The starting design was a helical minibinder of 92 residues, set with its second and third helices against a bacterial ferrous iron transporter FeoA-like domain-containing protein.

Target sequence: MCLLHMKVGEMACIDALNVNSELKKRLNALGFIRDTNICIKNFGLFKSTVQVMINHSFIALRKSEASLIEVHKI

Starting binder sequence: SRNLKEELLSIVRILIAYYKRLAEASPGDGKLQAIYEDLQGAEKKVLEAGVDAEKLREIGEAIVKYLEKNASGAFVMRQVDRIKEVVRKLAN

Predicted structure:
């Protein structure tokens, strides 16, 4: 499933990043790497962002970016 | 409703530009980036609403609630007050 379809408070584990190489480099630098656990903290106004905790950092992803991150609920 | 839509859109665009500058000045601040992206989403909603006064009113109310919860500072709250006036006029 993709990160966009998770619910607030759920824990997820990253399976894949279905993104171009430039976005992949940026997401990897932010800690979005396969097998990393993330916690869904909030969704923005009109679900425009997905806001997560990853490696003790708060990161806001655009809806379009979150839709390209494959995860599984844990 | 066209004039009120254009006023709402103008206010949202002012806020987008403001938060774009703040986010660029603090690129690691996820909260500023979130507000910037959320306001771009609000701009799209205003555009999609056309001149539908009820939709525009609902969008304006959502923006006010969001900013009151997530933002602060005199400049931003002045823009919130402007949105409230537009919402009031849309409600007739």
């Amino acid at each position: 499933m993709c990160l966009l379809h998770m619910k607030v408070g759920e824990m997820a584990c990253i399976d894949a990043l279905n993104v171009n190489s430039e976005l992949k480099k940026r997401l990897n630098a932010l800690g979005f790497i396969r097998d990393t656990n993330i916690c869904i903290k909030n969704f923005g106004l009109f679900k425009s962002t997905v806001q997560v905790m990853i490696n003790h950092s708060f990161i806001a992803l655009r809806k379009s970016e979150a839709s390209l991150i494959e995860v599984h609920k844990i | 409703s066209r004039n009120l839509k254009e006023e709402l859109l103008s206010i949202v665009r002012i806020l987008i530009a403001y938060y774009k500058r703040l986010a660029e000045a603090s690129p690691g601040d996820g909260k500023l980036q979130a507000i910037y992206e959320d306001l771009q989403g609000a701009e799209k909603k205003v555009l999609e609403a056309g001149v539908d006064a009820e939709k525009l009113r609902e969008i304006g109310e959502a923006i006010v609630k969001y900013l009151e919860k997530n933002a602060s500072g005199a400049f931003v709250m002045r823009q919130v007050d402007r949105i409230k006036e537009v919402v009031r006029k849309l409600a007739n």

All structures were computed rather than measured, so every effect on binding is a prediction.

The binder gathered around a target loop bearing Leu45 and Phe46. Ala42 and Lys45 of its second helix and Ile59 and Ala62 of its third surrounded Phe46, while Tyr66, also on the third, lay against Leu45. Binder Asp38 rested on target Gly44 and Leu45 and hydrogen-bonded to the Leu45 backbone and to Thr49. Beside it, Glu37 leaned on target Thr49 and Arg62, forming a salt bridge with the arginine. Each step below mutated the binder and was compared with the parent sequence, meaning the best design up to that point.

Mutating tyrosine 66 to arginine was predicted to reduce binding. The tyrosine ring had covered target Leu45, and the variant could not be placed on the target with confidence. A flexible, charged side chain was probably a poor substitute for a broad ring beside a leucine.

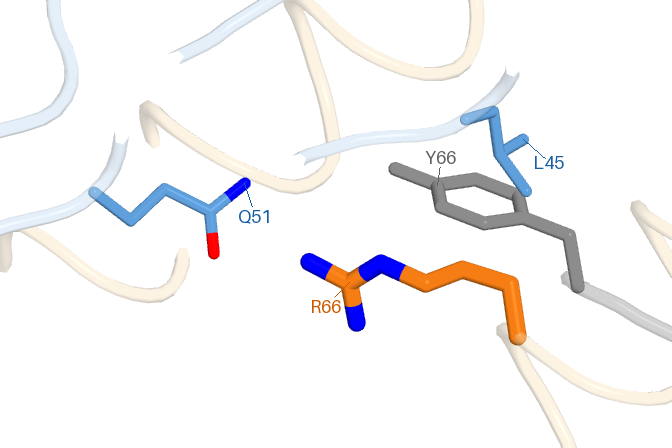
Tyrosine 66 to arginine near target Leu45 and Gln51, with the old side chain gray, the new one orange and target residues blue. In every panel, a dashed line is a polar contact in that particular model; the description keeps to bonds found in a majority of the models.

After mutation of alanine 42 to glutamine, the binder was expected to hold the target more loosely than the parent sequence did. The alanine methyl group had sat against target Phe46, and no dependable pose emerged with glutamine. The longer side chain may have taken up space needed by the ring.

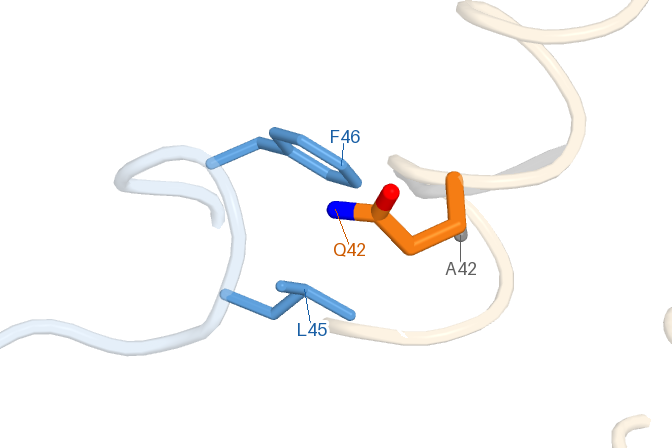
Alanine 42 to glutamine, overlaid on the parent pose, with target Leu45 and Phe46.

Once alanine 62 was changed to leucine, the design became a weaker binder in the prediction. This alanine met target Phe46 from the third helix. Leucine ordinarily suits an aromatic neighbor, yet the modeled arrangement became uncertain, suggesting that size mattered more here than added hydrophobic surface.

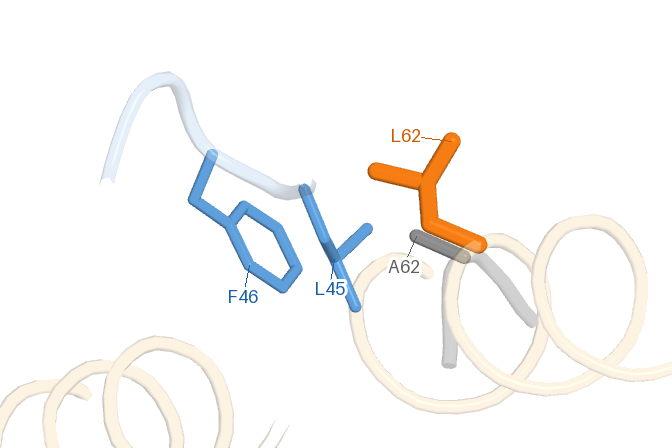
Alanine 62 to leucine beside target Leu45 and Phe46.

Isoleucine 59 to tyrosine and isoleucine 63 to phenylalanine, placed together in the parent sequence, shifted computed binding unfavorably. Ile59 had pressed against target Phe46, whereas Ile63 only grazed Leu45. The variant had no reliable pose. The rings may have crowded the loop or disturbed the binder's own packing, but their effects could not be separated.

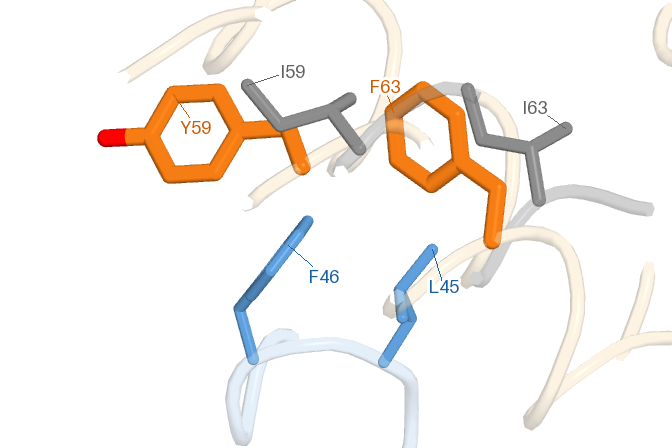
Isoleucine 59 to tyrosine and isoleucine 63 to phenylalanine, with target Leu45 and Phe46.

The next step evaluated glutamate 37 to aspartate, and this binder was predicted to bind about as strongly as the parent sequence. The shorter acid kept the contact with target Thr49 and the salt bridge to Arg62, although it no longer lay along the arginine. Either length apparently served for pairing the charges, and the parent sequence was retained.

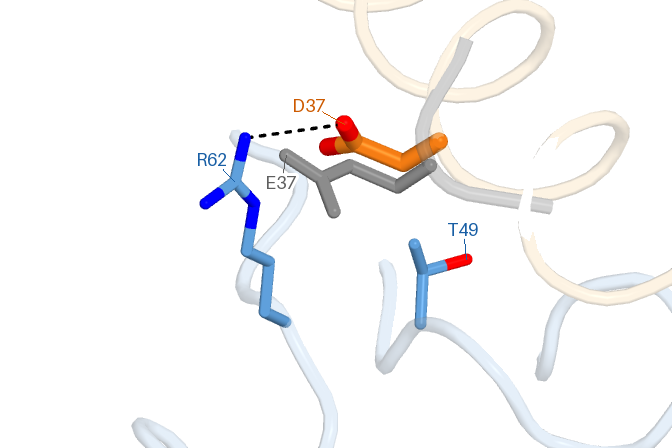
Glutamate 37 to aspartate beside target Thr49 and Arg62.

The modeled effect of tyrosine 66 to histidine was to reduce binding. The contact with target Leu45 gave way to an uncertain placement of the binder. Histidine is aromatic but smaller and more polar than tyrosine, so a ring as such did not seem sufficient.

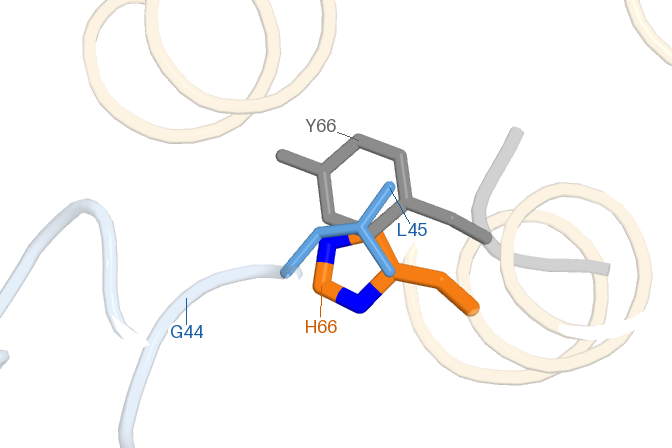
Tyrosine 66 to histidine near target Gly44 and Leu45.

With glycine 30 to alanine and lysine 45 to glutamine, the binder was expected to hold on about as tightly as the parent sequence. Gly30, in the second helix, had scarcely reached target Phe58 and Ala60, and the added methyl group now rested on Phe58. Binder Gln45 lay against Phe46 as the lysine had, suggesting that this contact did not need a positive charge. Neither mutation was carried forward.

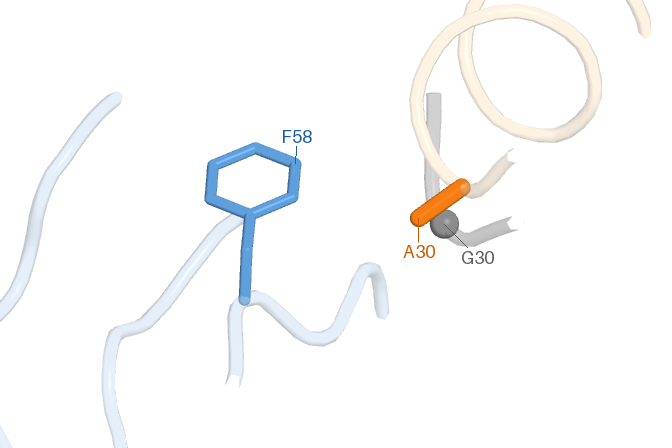
Glycine 30 to alanine beside target Phe58.

Introducing alanine 34 to arginine made the design a weaker binder by prediction. Ala34, on the second helix, had only brushed target Thr49, Gln51 and Ala60, and arginine left the complex without a well-defined pose. Light contact evidently did not guarantee room for a long, charged side chain.

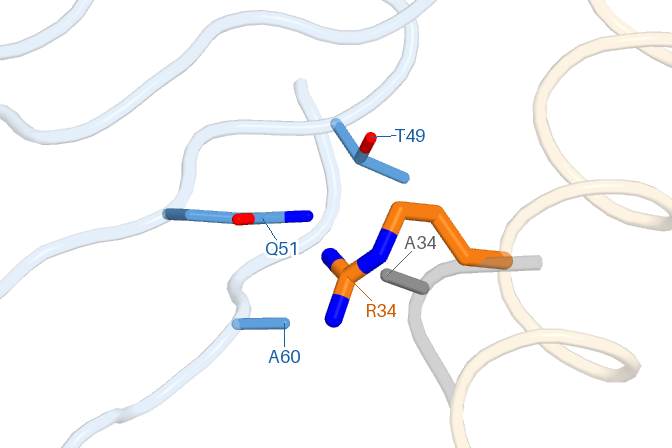
Alanine 34 to arginine facing target Thr49, Gln51 and Ala60.

Alanine 34 to asparagine, combined with glutamate 37 to glutamine, moved predicted binding in an unfavorable direction. The first put a polar amide where a methyl group had faced the target's strands, and the second removed the charge that paired with target Arg62. No trustworthy pose was obtained, and either change could have been responsible.

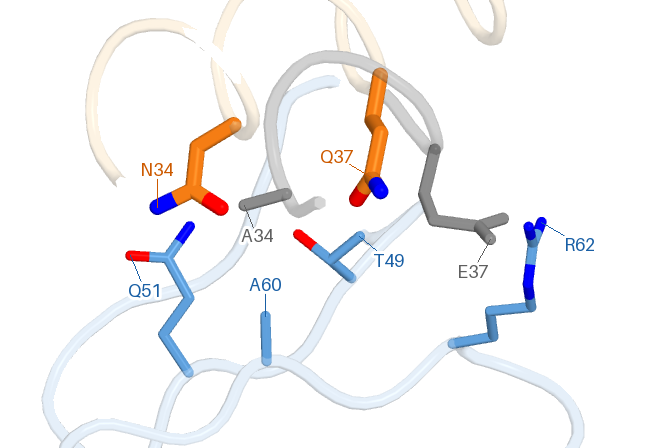
Alanine 34 to asparagine and glutamate 37 to glutamine, with target Thr49, Gln51, Ala60 and Arg62.

Alanine 42 to methionine was evaluated next and was computed to bind more weakly than the parent sequence. As with glutamine, replacing the methyl group beside target Phe46 left the binder's position uncertain. Since a polar and a nonpolar replacement behaved alike, bulk was the likelier cause.

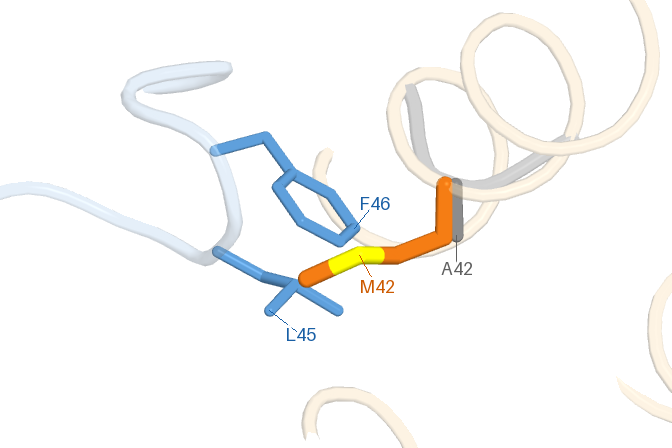
Alanine 42 to methionine, superimposed on the parent pose, with target Leu45 and Phe46.

Mutating glutamine 40 to glutamate was predicted to improve binding. The glutamine, on the second helix, had made no lasting contact with the target, whereas glutamate formed a salt bridge with Arg62 alongside that of binder Glu37. Target Thr49 also exchanged its packing partner, from Glu37 to Asp38. Adding a negative charge near the arginine, with almost no change in size, plausibly explained the gain. This variant became the parent sequence.

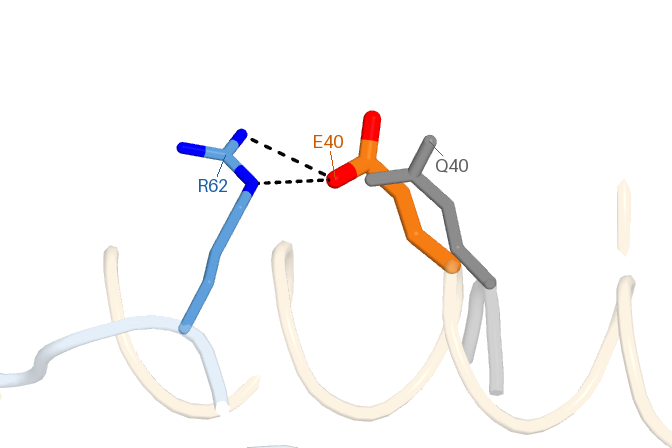
Glutamine 40 to glutamate beside target Arg62.

After glycine 30 to serine and glutamate 37 to tyrosine, the binder was predicted to hold the target far more tightly than the parent sequence did. Where glycine had hardly made contact, Ser30 lay against target Phe58 and hydrogen-bonded to its backbone. Tyr37 gave up the glutamate's salt bridge but spread across target Thr49, Leu61 and Arg62, while binder Ala34 eased away from Gln51. A broad ring may have suited this strand surface better than an acid, with Glu40 still present to pair with the arginine. This step alone could not divide the credit, and both mutations joined Glu40 in the parent sequence.

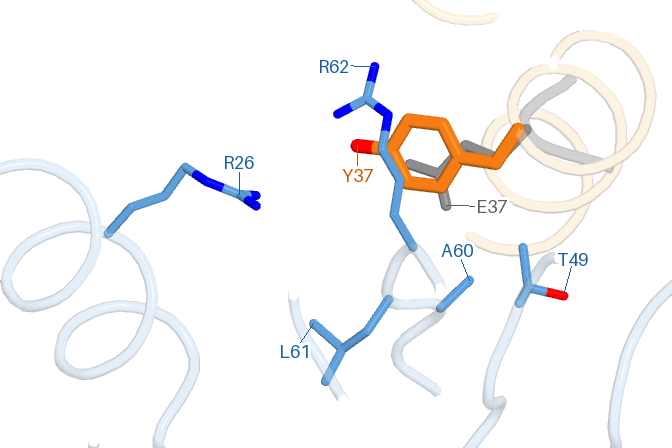
Glutamate 37 to tyrosine among target Arg26, Thr49, Ala60, Leu61 and Arg62.

Once alanine 34 to methionine and glutamate 40 to aspartate were introduced, the design became a weaker binder in the model. Met34 reached target Asn42 and Gln51, and Asp40 preserved the salt bridge with Arg62. Binder Ser30, however, exchanged its hydrogen bond to the Phe58 backbone for one to Gln51. Methionine may have nudged the helix out of position, although the shorter acid could also have contributed.

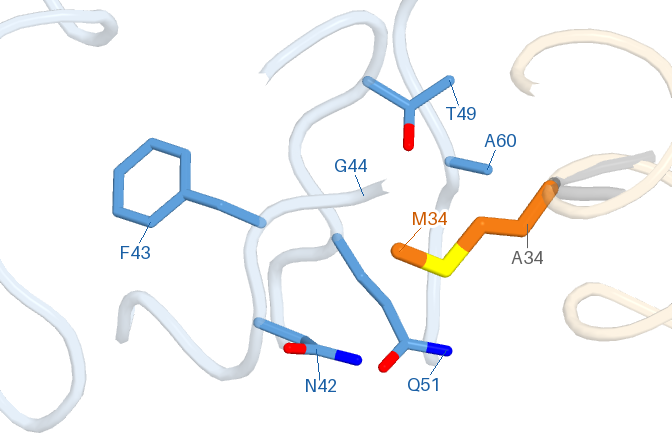
Alanine 34 to methionine with target Asn42, Phe43, Gly44, Thr49, Gln51 and Ala60.

Placing alanine 62 to glutamate and tyrosine 66 to isoleucine in the parent sequence shifted predicted binding very unfavorably. The original residues had met target Phe46 and Leu45, respectively, and the variant could not be positioned reliably. A larger, charged group beside the phenylalanine and the loss of the ring over the leucine were both plausible causes.

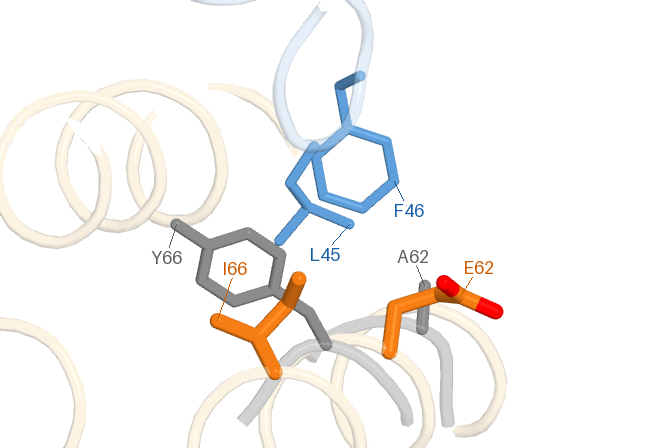
Alanine 62 to glutamate and tyrosine 66 to isoleucine, with target Leu45 and Phe46.

A variant with alanine 34 to proline and isoleucine 63 to threonine was expected to bind more weakly than the parent sequence. Pro34 settled against target Ala60, and Thr63, like the isoleucine, only skimmed Leu45 and Phe46. Binder Tyr37 gained a hydrogen bond to Arg62, but Ser30 lost both its packing and its hydrogen bond with Phe58. Proline may have distorted the second helix, or threonine may have loosened the binder's own packing; the two were not tested apart.

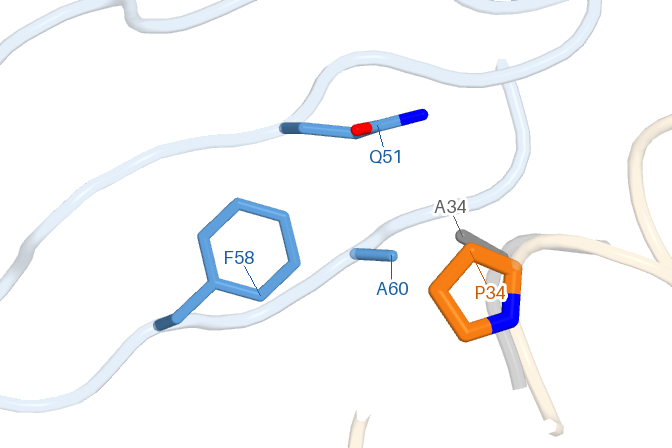
Alanine 34 to proline near target Gln51, Phe58 and Ala60.

Serine 30 to alanine did essentially nothing to computed binding. Alanine kept the packing against target Phe58 but lost the hydrogen bond to its backbone. Meanwhile, binder Ala34 closed on Gln51 and Asp38 gained a hydrogen bond to the Thr49 backbone. The serine hydroxyl thus appeared dispensable. Because alanine had also brought no evident gain over glycine when paired with Gln45, Tyr37 was probably the main source of the earlier large improvement. Ser30 remained in the parent sequence.

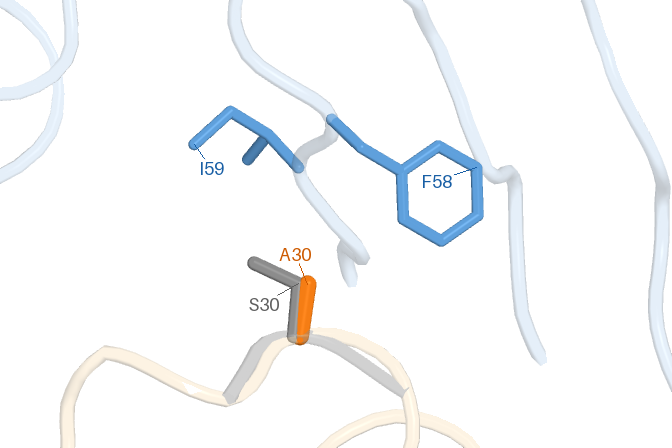
Serine 30 to alanine beside target Phe58 and Ile59.

After glutamate replaced aspartate 38, the binder was predicted to hold on far more loosely than the parent sequence. Glu38 kept the packing on target Gly44, Leu45 and Thr49 and the hydrogen bonds to the Leu45 backbone and Thr49, and it added hydrogen bonds to Ser48 and Gln51. These contacts did not explain the loss. The longer side chain may have fitted only with strain, or buried its charge less favorably.

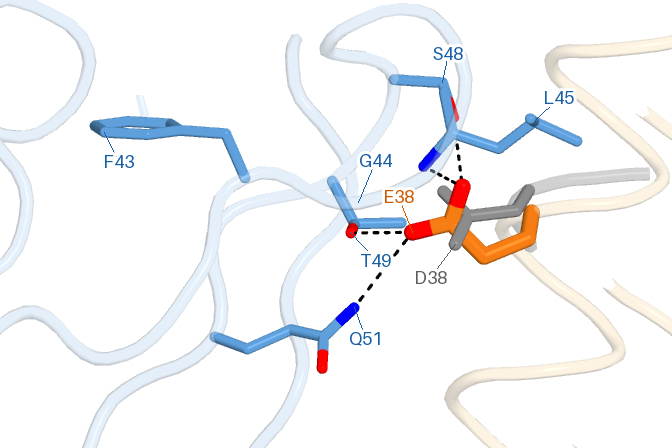
Aspartate 38 to glutamate among target Phe43, Gly44, Leu45, Ser48, Thr49 and Gln51.

Once lysine 5 was mutated to alanine, the design was neither a tighter nor a weaker binder in the prediction. This position lay on the first helix, and neither side chain made sustained contact with the target. Binder Tyr37 lost its contact with target Leu61, without apparent cost. The parent sequence kept its lysine.

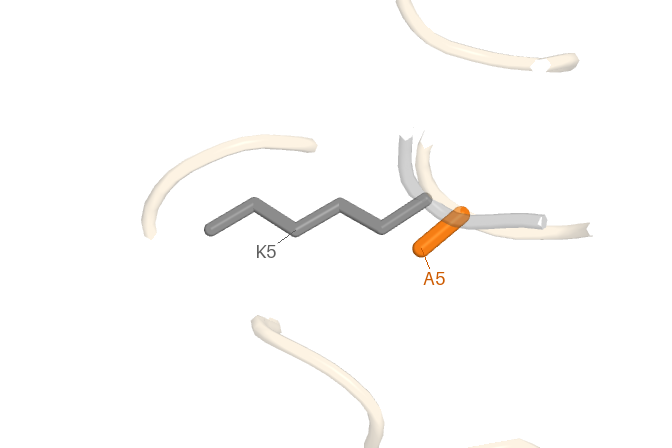
Lysine 5 to alanine, with no target residue near enough to be drawn.

Tyrosine 66 to isoleucine, placed alone in the parent sequence, sharply lowered predicted binding. The ring's contact with target Leu45 again gave way to an unreliable pose. This mutation was therefore enough to produce a large loss like that seen when it accompanied Glu62, whose own effect remained unknown. Taken with arginine and histidine, the result suggested that the site needed the reach and flat face of tyrosine, which hydrophobicity alone did not supply.

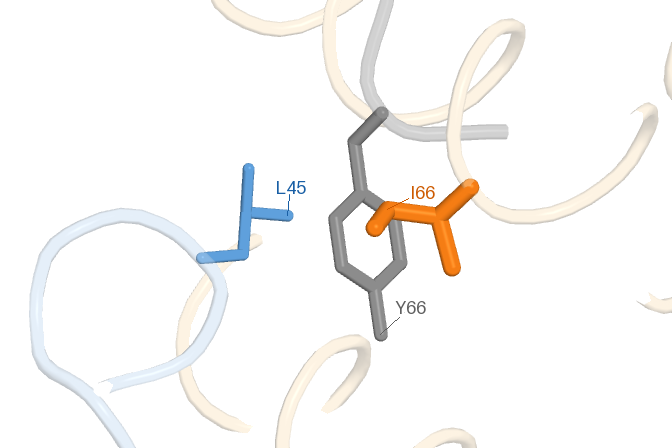
Tyrosine 66 to isoleucine beside target Leu45.

The best design overall carried glycine 30 to serine, glutamate 37 to tyrosine and glutamine 40 to glutamate. It was predicted to bind far better than the starting design, with a confidently modeled interface in which binder Lys31 joined Ser30 against target Phe58.

Final binder sequence: SRNLKEELLSIVRILIAYYKRLAEASPGDSKLQAIYYDLEGAEKKVLEAGVDAEKLREIGEAIVKYLEKNASGAFVMRQVDRIKEVVRKLAN

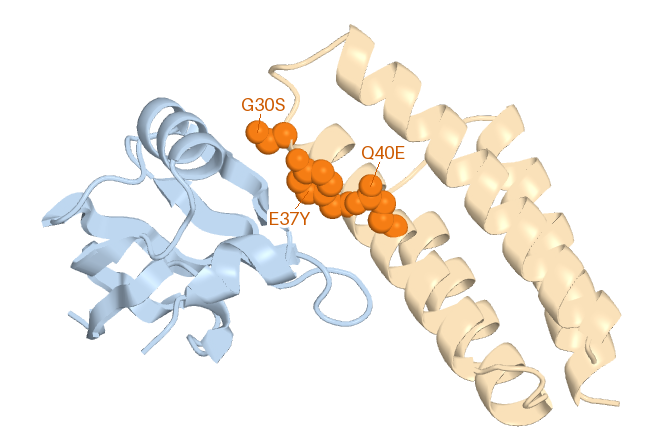
The final complex, with the target pale blue, the binder pale orange and the side chains that differ from the start as orange spheres.

The predictions favored a binder that fitted closely around the target's Leu45 and Phe46 loop. Phe46 was best accommodated by small alanines at binder positions 42 and 62, with Ile59 alongside and either lysine or, apparently, glutamine at 45. Leu45 called for tyrosine at 66, where arginine, histidine and isoleucine all fared worse. The Leu45 backbone and Thr49 were best met by the short aspartate at 38, and lengthening it was costly despite additional hydrogen bonds.

On the neighboring strands, the predictions favored tyrosine at binder position 37, lying across target Thr49 and Arg62, together with glutamate at 40 to pair with that arginine. Position 30 accepted serine or alanine against target Phe58. Position 34 was best left as alanine, since every variant that replaced it fell back, although only arginine was tested alone. The changes they disfavored most consistently were added bulk around Phe46 and removal of the tyrosine ring over Leu45.